# An antibody against a helical DUF883 protein

An arginine projects from a helix of the target, a DUF883 domain-containing protein from Burkholderiales, and hydrogen-bonds to the backbone of two loops of the starting antibody Fv.

Target sequence: MMQANELQQRLDHVESTVHEAAQRCQSAQAVPMDIKNCMQELDQRIGQARNMMQSAQDEQQMRQCVDDLEQLGDRAKDACEHSQGNIDDELKNAIMQAHRELSDLKHQLH

Starting antibody: VH: QVQLVQSGAEVKKPGASVKVSCKASGYFFAIYIYHWVRQAPGQGLEWMGYIYPSRGTTKYNEKFRGKATMTSDTSASTAYMELSSLRSDDTAVYYCARAIAIFAAFDYWGQGTTVTVSS VL: DIVMTQSPSTLSASVGDRVTITCKASQDIYFYLAWYQQKPGKAPKLLISDAKRLQSGVPSRFSGSGSGTEFTLTISSLQPDDFATYFCQQDLSYPLTFGQGTKLEIK

Modelled complex:
Amino acid sequence: MMQANELQQRLDHVESTVHEAAQRCQSAQAVPMDIKNCMQELDQRIGQARNMMQSAQDEQQMRQCVDDLEQLGDRAKDACEHSQGNIDDELKNAIMQAHRELSDLKHQLH
Amino acid sequence: QVQLVQSGAEVKKPGASVKVSCKASGYFFAIYIYHWVRQAPGQGLEWMGYIYPSRGTTKYNEKFRGKATMTSDTSASTAYMELSSLRSDDTAVYYCARAIAIFAAFDYWGQGTTVTVSS
Amino acid sequence: DIVMTQSPSTLSASVGDRVTITCKASQDIYFYLAWYQQKPGKAPKLLISDAKRLQSGVPSRFSGSGSGTEFTLTISSLQPDDFATYFCQQDLSYPLTFGQGTKLEIK
Repeated sequence: MMQANELQQRLDHVESTVHEAAQRCQSAQAVPMDIKNCMQELDQRIGQARNMMQSAQDEQQMRQCVDDLEQLGDRAKDACEHSQGNIDDELKNAIMQAHRELSDLKHQLH
Repeated sequence: QVQLVQSGAEVKKPGASVKVSCKASGYFFAIYIYHWVRQAPGQGLEWMGYIYPSRGTTKYNEKFRGKATMTSDTSASTAYMELSSLRSDDTAVYYCARAIAIFAAFDYWGQGTTVTVSS
Repeated sequence: DIVMTQSPSTLSASVGDRVTITCKASQDIYFYLAWYQQKPGKAPKLLISDAKRLQSGVPSRFSGSGSGTEFTLTISSLQPDDFATYFCQQDLSYPLTFGQGTKLEIK
């Protein structure tokens, strides 16, 4: 089982990547709405999960939080792949990186 | 496990009020969105609104503005919906349902609460 | 408001049949489409989210496809347990709206 401090450090990294990508999505005119929505919601949920970890008392609740984050990361990845729009490679890579990190975290907690 | 348990059936007279509860268990209550959905006898599903406890926000279907009031109690892990000034056409099954985000499907539903309004 | 139109309204089929239910949105909803199953006297149950994502615990004979304005739910080999009413729902634009339902009758 991953230690709580390691989990928090990894979530902090993913949160930084997601936050920057989400801000970029909001300021860009060409980004499709489904990608904007997915990134906003992922960014919000990561912050909530990080705050909950500071007060979490139940390992099952932490697994549920990570499972939800992984689902939102998958949505962002799917939106990015389905859109085939004019999103730049840096944004696409950030979304894919966040997805991989969240998928890996889910696997390690299960 | 994720579970939503609603309060029991209610029989009311026109003009009365009813407050339906939706108690959550198995997860962090406040970070999910709680929707209320109405189903009149033999009818389809009709979205009424939501409450988002961690943000302290509500959103109502305009059709139910003034009819429904949605609240929550995080310490009790419970969402509430109050219906006021009941009429016979408010007779329906009322469901609470959970979503993981504002733009997401309802992944878990309560069992429903039948409200019957008759004279 | 986004109008969700399902077809057919009622569908009769035999066990083992492949069944397809269609849902049309009055405007582009990207992938923000869910499918629910409702059996008599029970709450709806989420089958598919985001047009194609199968919910955990849902049999693999259920699948979803489509994007934009046209979506389908497919049951590849109908089972007796699949007798129910099916609803689509858009979750992009408020007020959230459901299709009128498709009653699937097995026989």

All structures and outcomes here are computed predictions, with no laboratory measurement behind them. Antibody residues are marked HC (heavy chain) or LC (light chain), unmarked residues are the target's, and numbering is sequential along each chain. Each variant is built on the template, the best design so far, and only improvements carry forward.

## 1. HC Tyr32Phe and HC Phe103Leu

Next to the template, the HC Tyr32Phe/Phe103Leu variant is predicted to bind far worse. In the template, HC Tyr32 hydrogen-bonds to Asp68 and HC Phe103 rests against Asn37 and Glu41. Losing the hydroxyl may matter, but the variant yields no reliable structure to check.

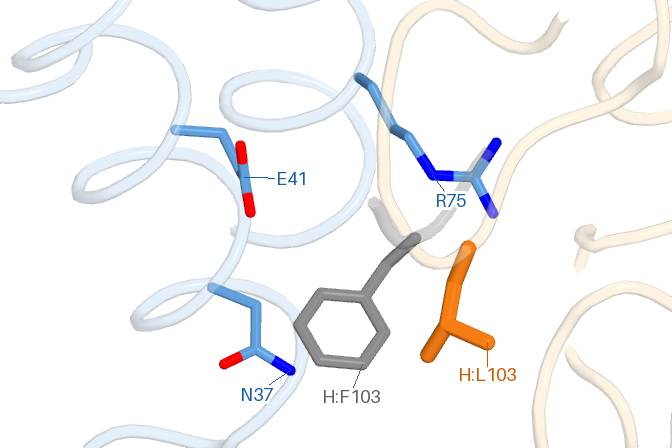
HC Phe103Leu, old side chain gray and new orange, with target Asn37, Glu41 and Arg75 in blue. Here and below, any dashes link polar atoms that lie close in one sampled model; the discussion ignores those that don't recur across predictions.

## 2. HC Phe28Leu and LC Tyr30Phe

With HC Phe28Leu and LC Tyr30Phe, modelled binding seems far weaker than the template's. Beforehand, HC Phe28 lies against Met52, Gln61 and Cys65, and LC Tyr30 against Asp34. The variant cannot be placed with confidence, leaving the cost of these mild substitutions unexplained.

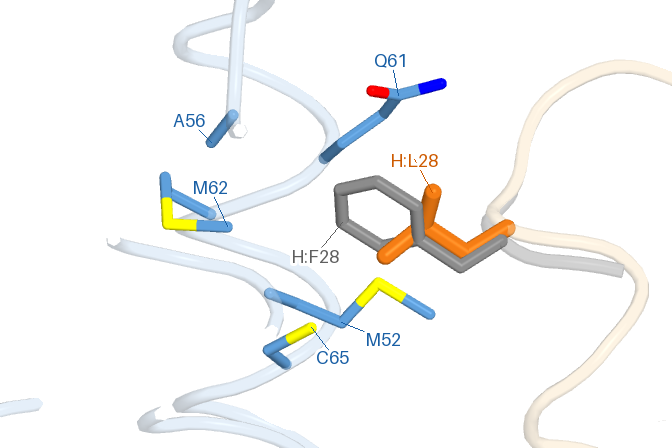
HC Phe28Leu overlaid on the template's pose, near Met52, Gln61 and Cys65.

## 3. HC Ile100Ser and LC Lys52Asn

HC Ile100Ser and LC Lys52Asn, placed in the template, shift predicted binding very unfavorably. HC Ile100 contacts Gln71 and Leu72, while LC Lys52 has no lasting partner. Small, polar serine plausibly gives up nonpolar contact, though no dependable pose emerges.

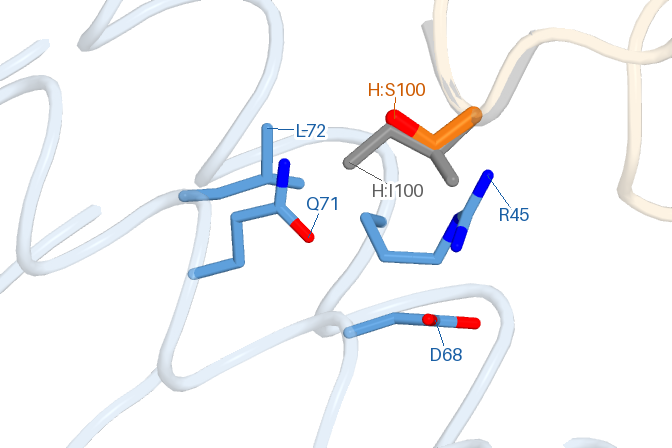
HC Ile100Ser overlaid on the template's pose, near Arg45, Gln71 and Leu72.

## 4. HC Tyr27Ala and LC Phe31Trp

Compared with the template, the variant with HC Tyr27Ala and LC Phe31Trp is predicted to bind far better, and both substitutions carry forward. The alanine settles against Gln61, which the tyrosine only grazes. The tryptophan trades Ala79 for Cys38 and hydrogen-bonds to Asp34, as phenylalanine cannot. HC Tyr32 also gains a hydrogen bond to Gln64. Either substitution could be responsible.

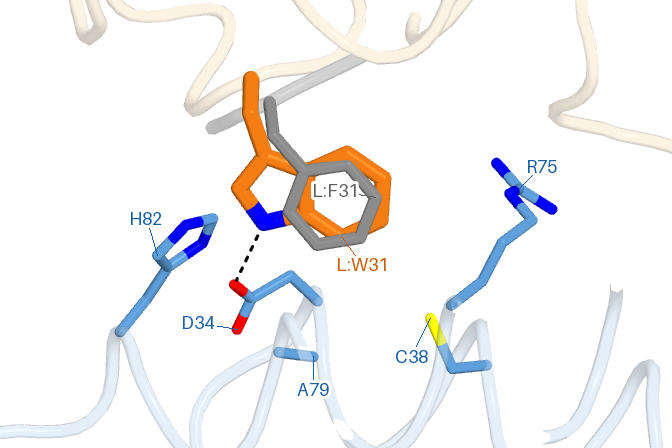
LC Phe31Trp with Asp34, Cys38 and Ala79.

## 5. HC Ala27Tyr and LC Gln55Arg

The variant with HC Ala27Tyr and LC Gln55Arg appears, as modelled, to bind much less strongly. LC position 55 has no stable target contact in either form. The restored tyrosine only brushes Gln61, the antibody shifts, and the Gln64 hydrogen bond disappears. This suggests that a small residue suits HC position 27, although the added charge may contribute.

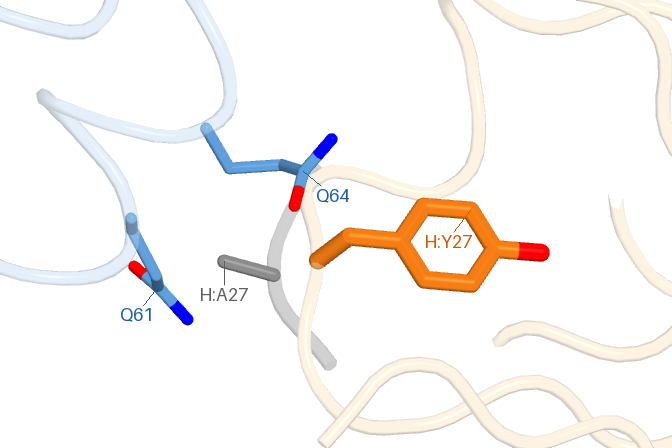
HC Ala27Tyr with Gln61 and Gln64.

## 6. LC Trp31Phe and LC Leu92Tyr

LC Trp31Phe and LC Leu92Tyr together shift computed binding unfavorably. The phenylalanine gives up the Asp34 hydrogen bond and lies against Asp78 and Ala79, while the tyrosine loses the leucine's nonpolar contact with Met33. The two effects cannot be separated.

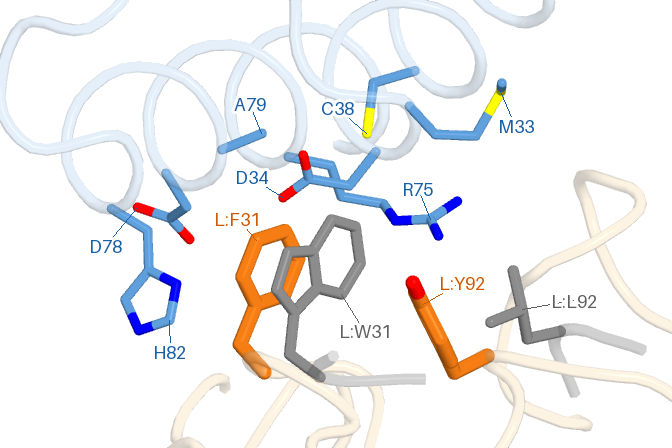
LC Trp31Phe and LC Leu92Tyr with Met33, Asp34, Asp78 and Ala79.

## 7. HC Ile31Leu and HC Tyr52Asp

Beside the template, the HC Ile31Leu/Tyr52Asp variant is expected to bind about equally well and is not kept. The leucine retains a backbone hydrogen bond to Arg45, and the aspartate exchanges the tyrosine's Gln44 hydrogen bond for a salt bridge to Arg45. The pose shifts, and hydrogen bonds lost by HC Tyr32 and HC Ile100 may offset that gain.

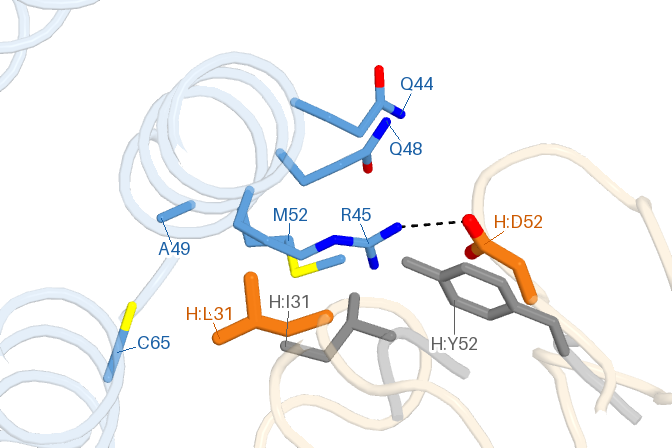
HC Ile31Leu and HC Tyr52Asp with Gln44, Arg45 and Met52.

## 8. HC Phe28His and HC Ala104Glu

The HC Phe28His/Ala104Glu variant seems, by prediction, to bind far less strongly. No trustworthy pose results. Histidine may be too polar to replace phenylalanine against Met52 and Ala56, or glutamate may fit poorly where alanine just reaches Arg75.

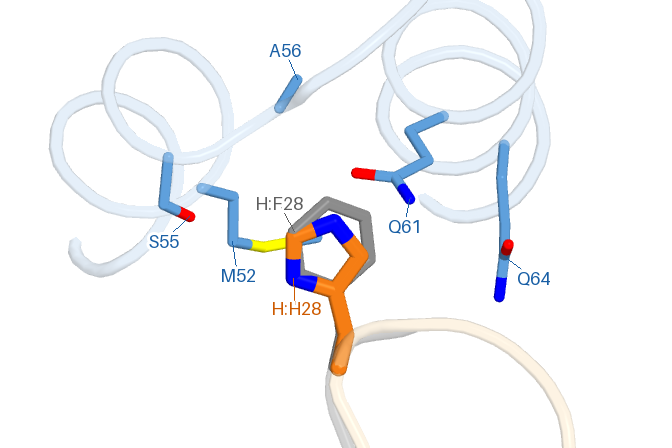
HC Phe28His overlaid on the template's pose, near Met52, Ala56 and Gln61.

## 9. LC Tyr32Leu and LC Asp50Gln

LC Tyr32Leu and LC Asp50Gln, introduced into the template, lower predicted binding sharply. Leucine cannot reproduce the tyrosine's hydrogen bond to Asn37, nor glutamine the aspartate's salt bridge to Arg75. Either loss could matter, but the variant's placement is uncertain.

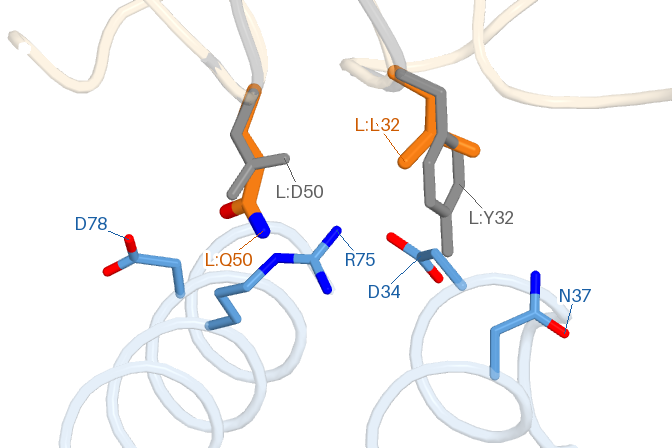
LC Tyr32Leu and LC Asp50Gln overlaid on the template's pose, near Asp34, Asn37 and Arg75.

## 10. HC Tyr52Asp and LC Trp31Phe

Next to the template, the variant with HC Tyr52Asp and LC Trp31Phe is predicted to bind better, and takes its place. The aspartate again trades Gln44 for an Arg45 salt bridge, while the phenylalanine leaves Asp34 and Cys38 for Arg75, Asp78, Ala79 and His82. In the shifted pose, HC Phe28 adds Met53, Met62 and Cys65. Neither substitution's earlier pairing improves on its template, so context probably matters.

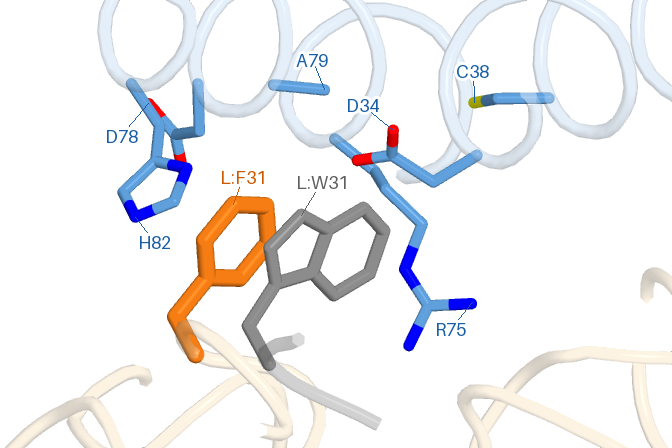
LC Trp31Phe with Asp34, Arg75, Asp78, Ala79 and His82.

## 11. HC Ile31Leu and HC Arg55Ile

The modelled HC Ile31Leu/Arg55Ile variant seems to bind about as strongly as the template, which stays. The leucine keeps the backbone bond to Arg45, an interaction that needs no particular side chain. The new isoleucine largely withdraws from Gln44, perhaps compensated by a hydrogen bond to it from HC Asp52.

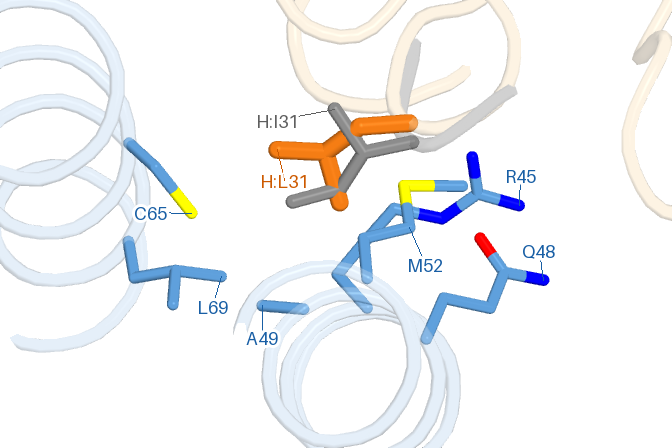
HC Ile31Leu with Arg45, Ala49, Met52 and Cys65.

## 12. HC Asp52Tyr and HC Ile102Asn

HC Asp52Tyr and HC Ile102Asn, placed in the template, shift expected binding unfavorably. The asparagine, like the isoleucine, touches and hydrogen-bonds to Glu41. The tyrosine forfeits the Arg45 salt bridge, and HC Phe28 loses Met53 and Met62, hinting that the bridge helps position the antibody.

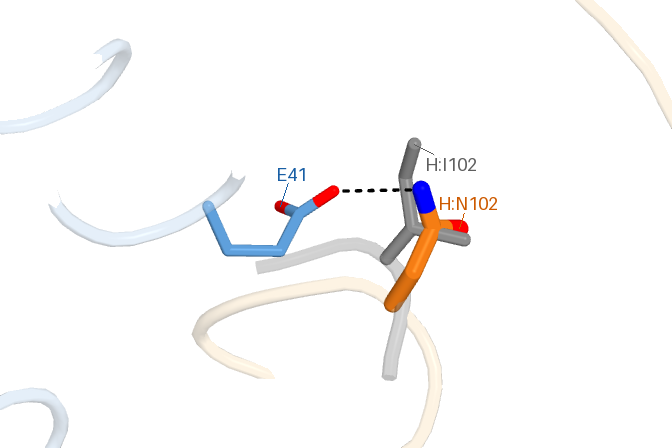
HC Ile102Asn with Glu41.

## 13. HC Ile31Leu and HC Ala101Asn

Against the template, the HC Ile31Leu/Ala101Asn variant is computed to bind far worse. The asparagine touches Glu41 and Leu72 as the alanine does, but neighboring HC Ile102 loses its backbone bond to Glu41. Since the leucine is tolerated in other pairings, suspicion falls on the larger, polar asparagine beside Leu72.

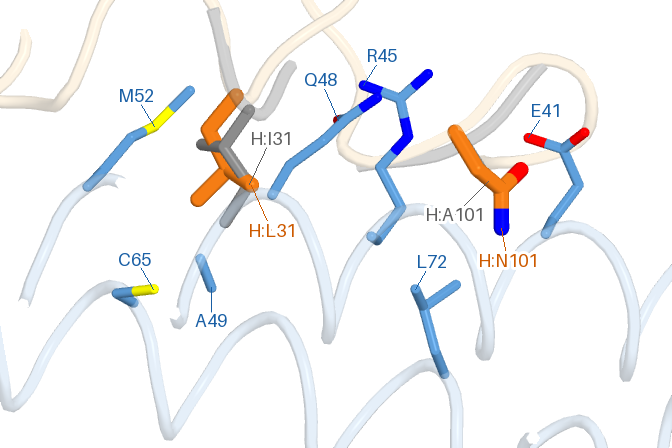
HC Ile31Leu and HC Ala101Asn with Glu41, Arg45, Met52 and Leu72.

## 14. HC Phe28Ser and LC Asp50Tyr

With HC Phe28Ser and LC Asp50Tyr, predicted binding appears far weaker. Of the methionine-rich patch under the phenylalanine, serine reaches only Met52. The tyrosine leans on Arg75 but cannot pair with its charge as aspartate does. Both losses plausibly contribute.

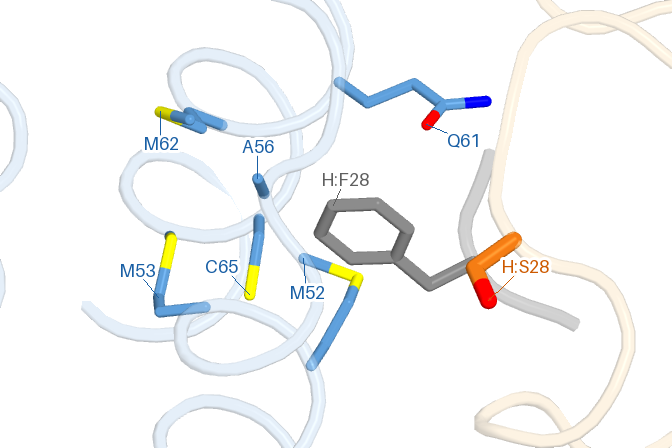
HC Phe28Ser with Met52, Met53, Met62 and Cys65.

## 15. HC Arg55Tyr and HC Ile100Trp

HC Arg55Tyr and HC Ile100Trp, set into the template, shift modelled binding steeply downward. The tyrosine keeps Gln44 and adds a hydrogen bond to Gln48, while the tryptophan keeps Asp68 and Leu72 and adds Gln71. These contacts do not explain the decline.

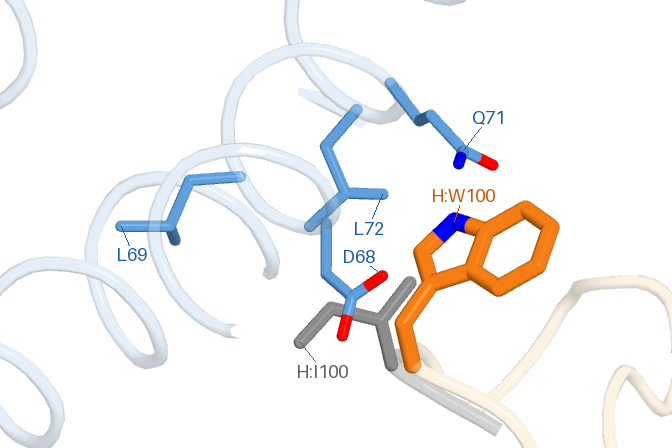
HC Ile100Trp with Asp68, Gln71 and Leu72.

## 16. HC Ile33Val and LC Tyr30Ile

Relative to the template, the variant with HC Ile33Val and LC Tyr30Ile is predicted to bind better, and replaces it. Both positions keep their partners: the valine skims Arg45, and the isoleucine meets Asp34 and His82. The benefit may be indirect, as HC Ser54 gains hydrogen bonds to Gln44 and Arg45, and HC Arg55 a salt bridge to Glu41.

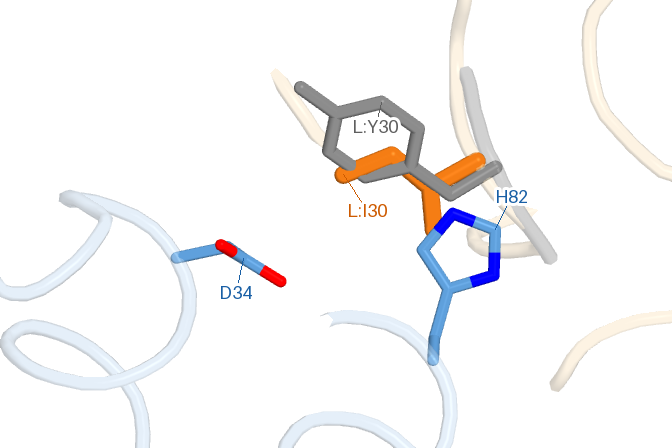
LC Tyr30Ile with Asp34 and His82.

## 17. HC Phe28Leu and HC Ser54Leu

The HC Phe28Leu/Ser54Leu variant seems, as computed, to bind about as strongly as the template and is not adopted. HC Leu28 loses Met53 and Ala56 but covers the rest of the patch. HC Leu54 replaces serine's hydrogen bonds with packing against Gln44 and Arg45. The contrast with variant 2 suggests that leucine can serve at HC position 28 in some settings.

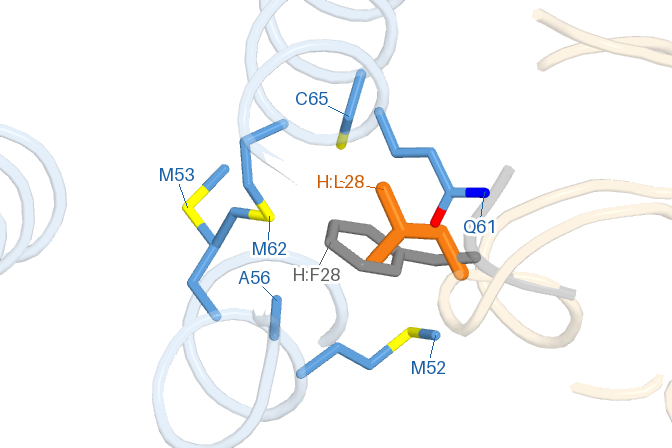
HC Phe28Leu with Met52, Met53, Met62 and Cys65.

## 18. HC Phe103Glu and LC Ile30Thr

HC Phe103Glu and LC Ile30Thr leave predicted binding about where it is, and the template stands. The glutamate loses Asn37 but preserves the backbone hydrogen bond to Arg75, and the threonine loses Asp34 but keeps His82. The lost contacts appear dispensable here.

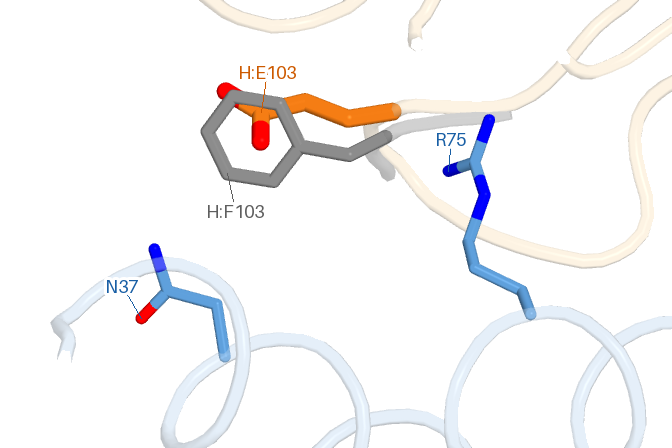
HC Phe103Glu with Asn37 and Arg75.

## What the target wants

Variant 16 is the best design overall, with a confidently modelled interface and far better predicted binding than the start. It carries HC Tyr27Ala, HC Ile33Val, HC Tyr52Asp and LC Tyr30Ile.

Final antibody: VH: QVQLVQSGAEVKKPGASVKVSCKASGAFFAIYVYHWVRQAPGQGLEWMGYIDPSRGTTKYNEKFRGKATMTSDTSASTAYMELSSLRSDDTAVYYCARAIAIFAAFDYWGQGTTVTVSS VL: DIVMTQSPSTLSASVGDRVTITCKASQDIIFYLAWYQQKPGKAPKLLISDAKRLQSGVPSRFSGSGSGTEFTLTISSLQPDDFATYFCQQDLSYPLTFGQGTKLEIK

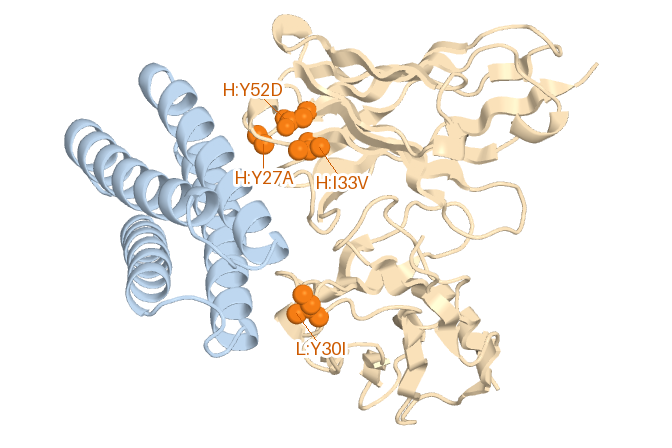
The final complex, target pale blue and antibody pale orange, with side chains that differ from the start as orange spheres.

The predictions favor acidic partners for the site's arginines: HC Asp52 for Arg45, and LC Asp50 and LC Asp91 for Arg75. The target's acids are matched in turn, Asp68 by HC Tyr32 and HC Arg98, Glu41 by HC Arg55, Asp34 by LC Tyr32, and Asp74 and Asp78 by LC Arg53.

They also favor a sizeable hydrophobic residue at HC position 28 for the methionine patch, isoleucine at HC position 100 against Leu72, and small side chains at HC positions 27 and 101. HC positions 31 and 103, which hydrogen-bond through the backbone, tolerate some change.

Because the substitutions come in pairs, individual preferences remain inferences. With that caution, the predictions argue against polar residues at HC positions 28 and 101, serine or tryptophan at HC position 100, and removing the hydroxyl of HC Tyr32 or the charge of LC Asp50.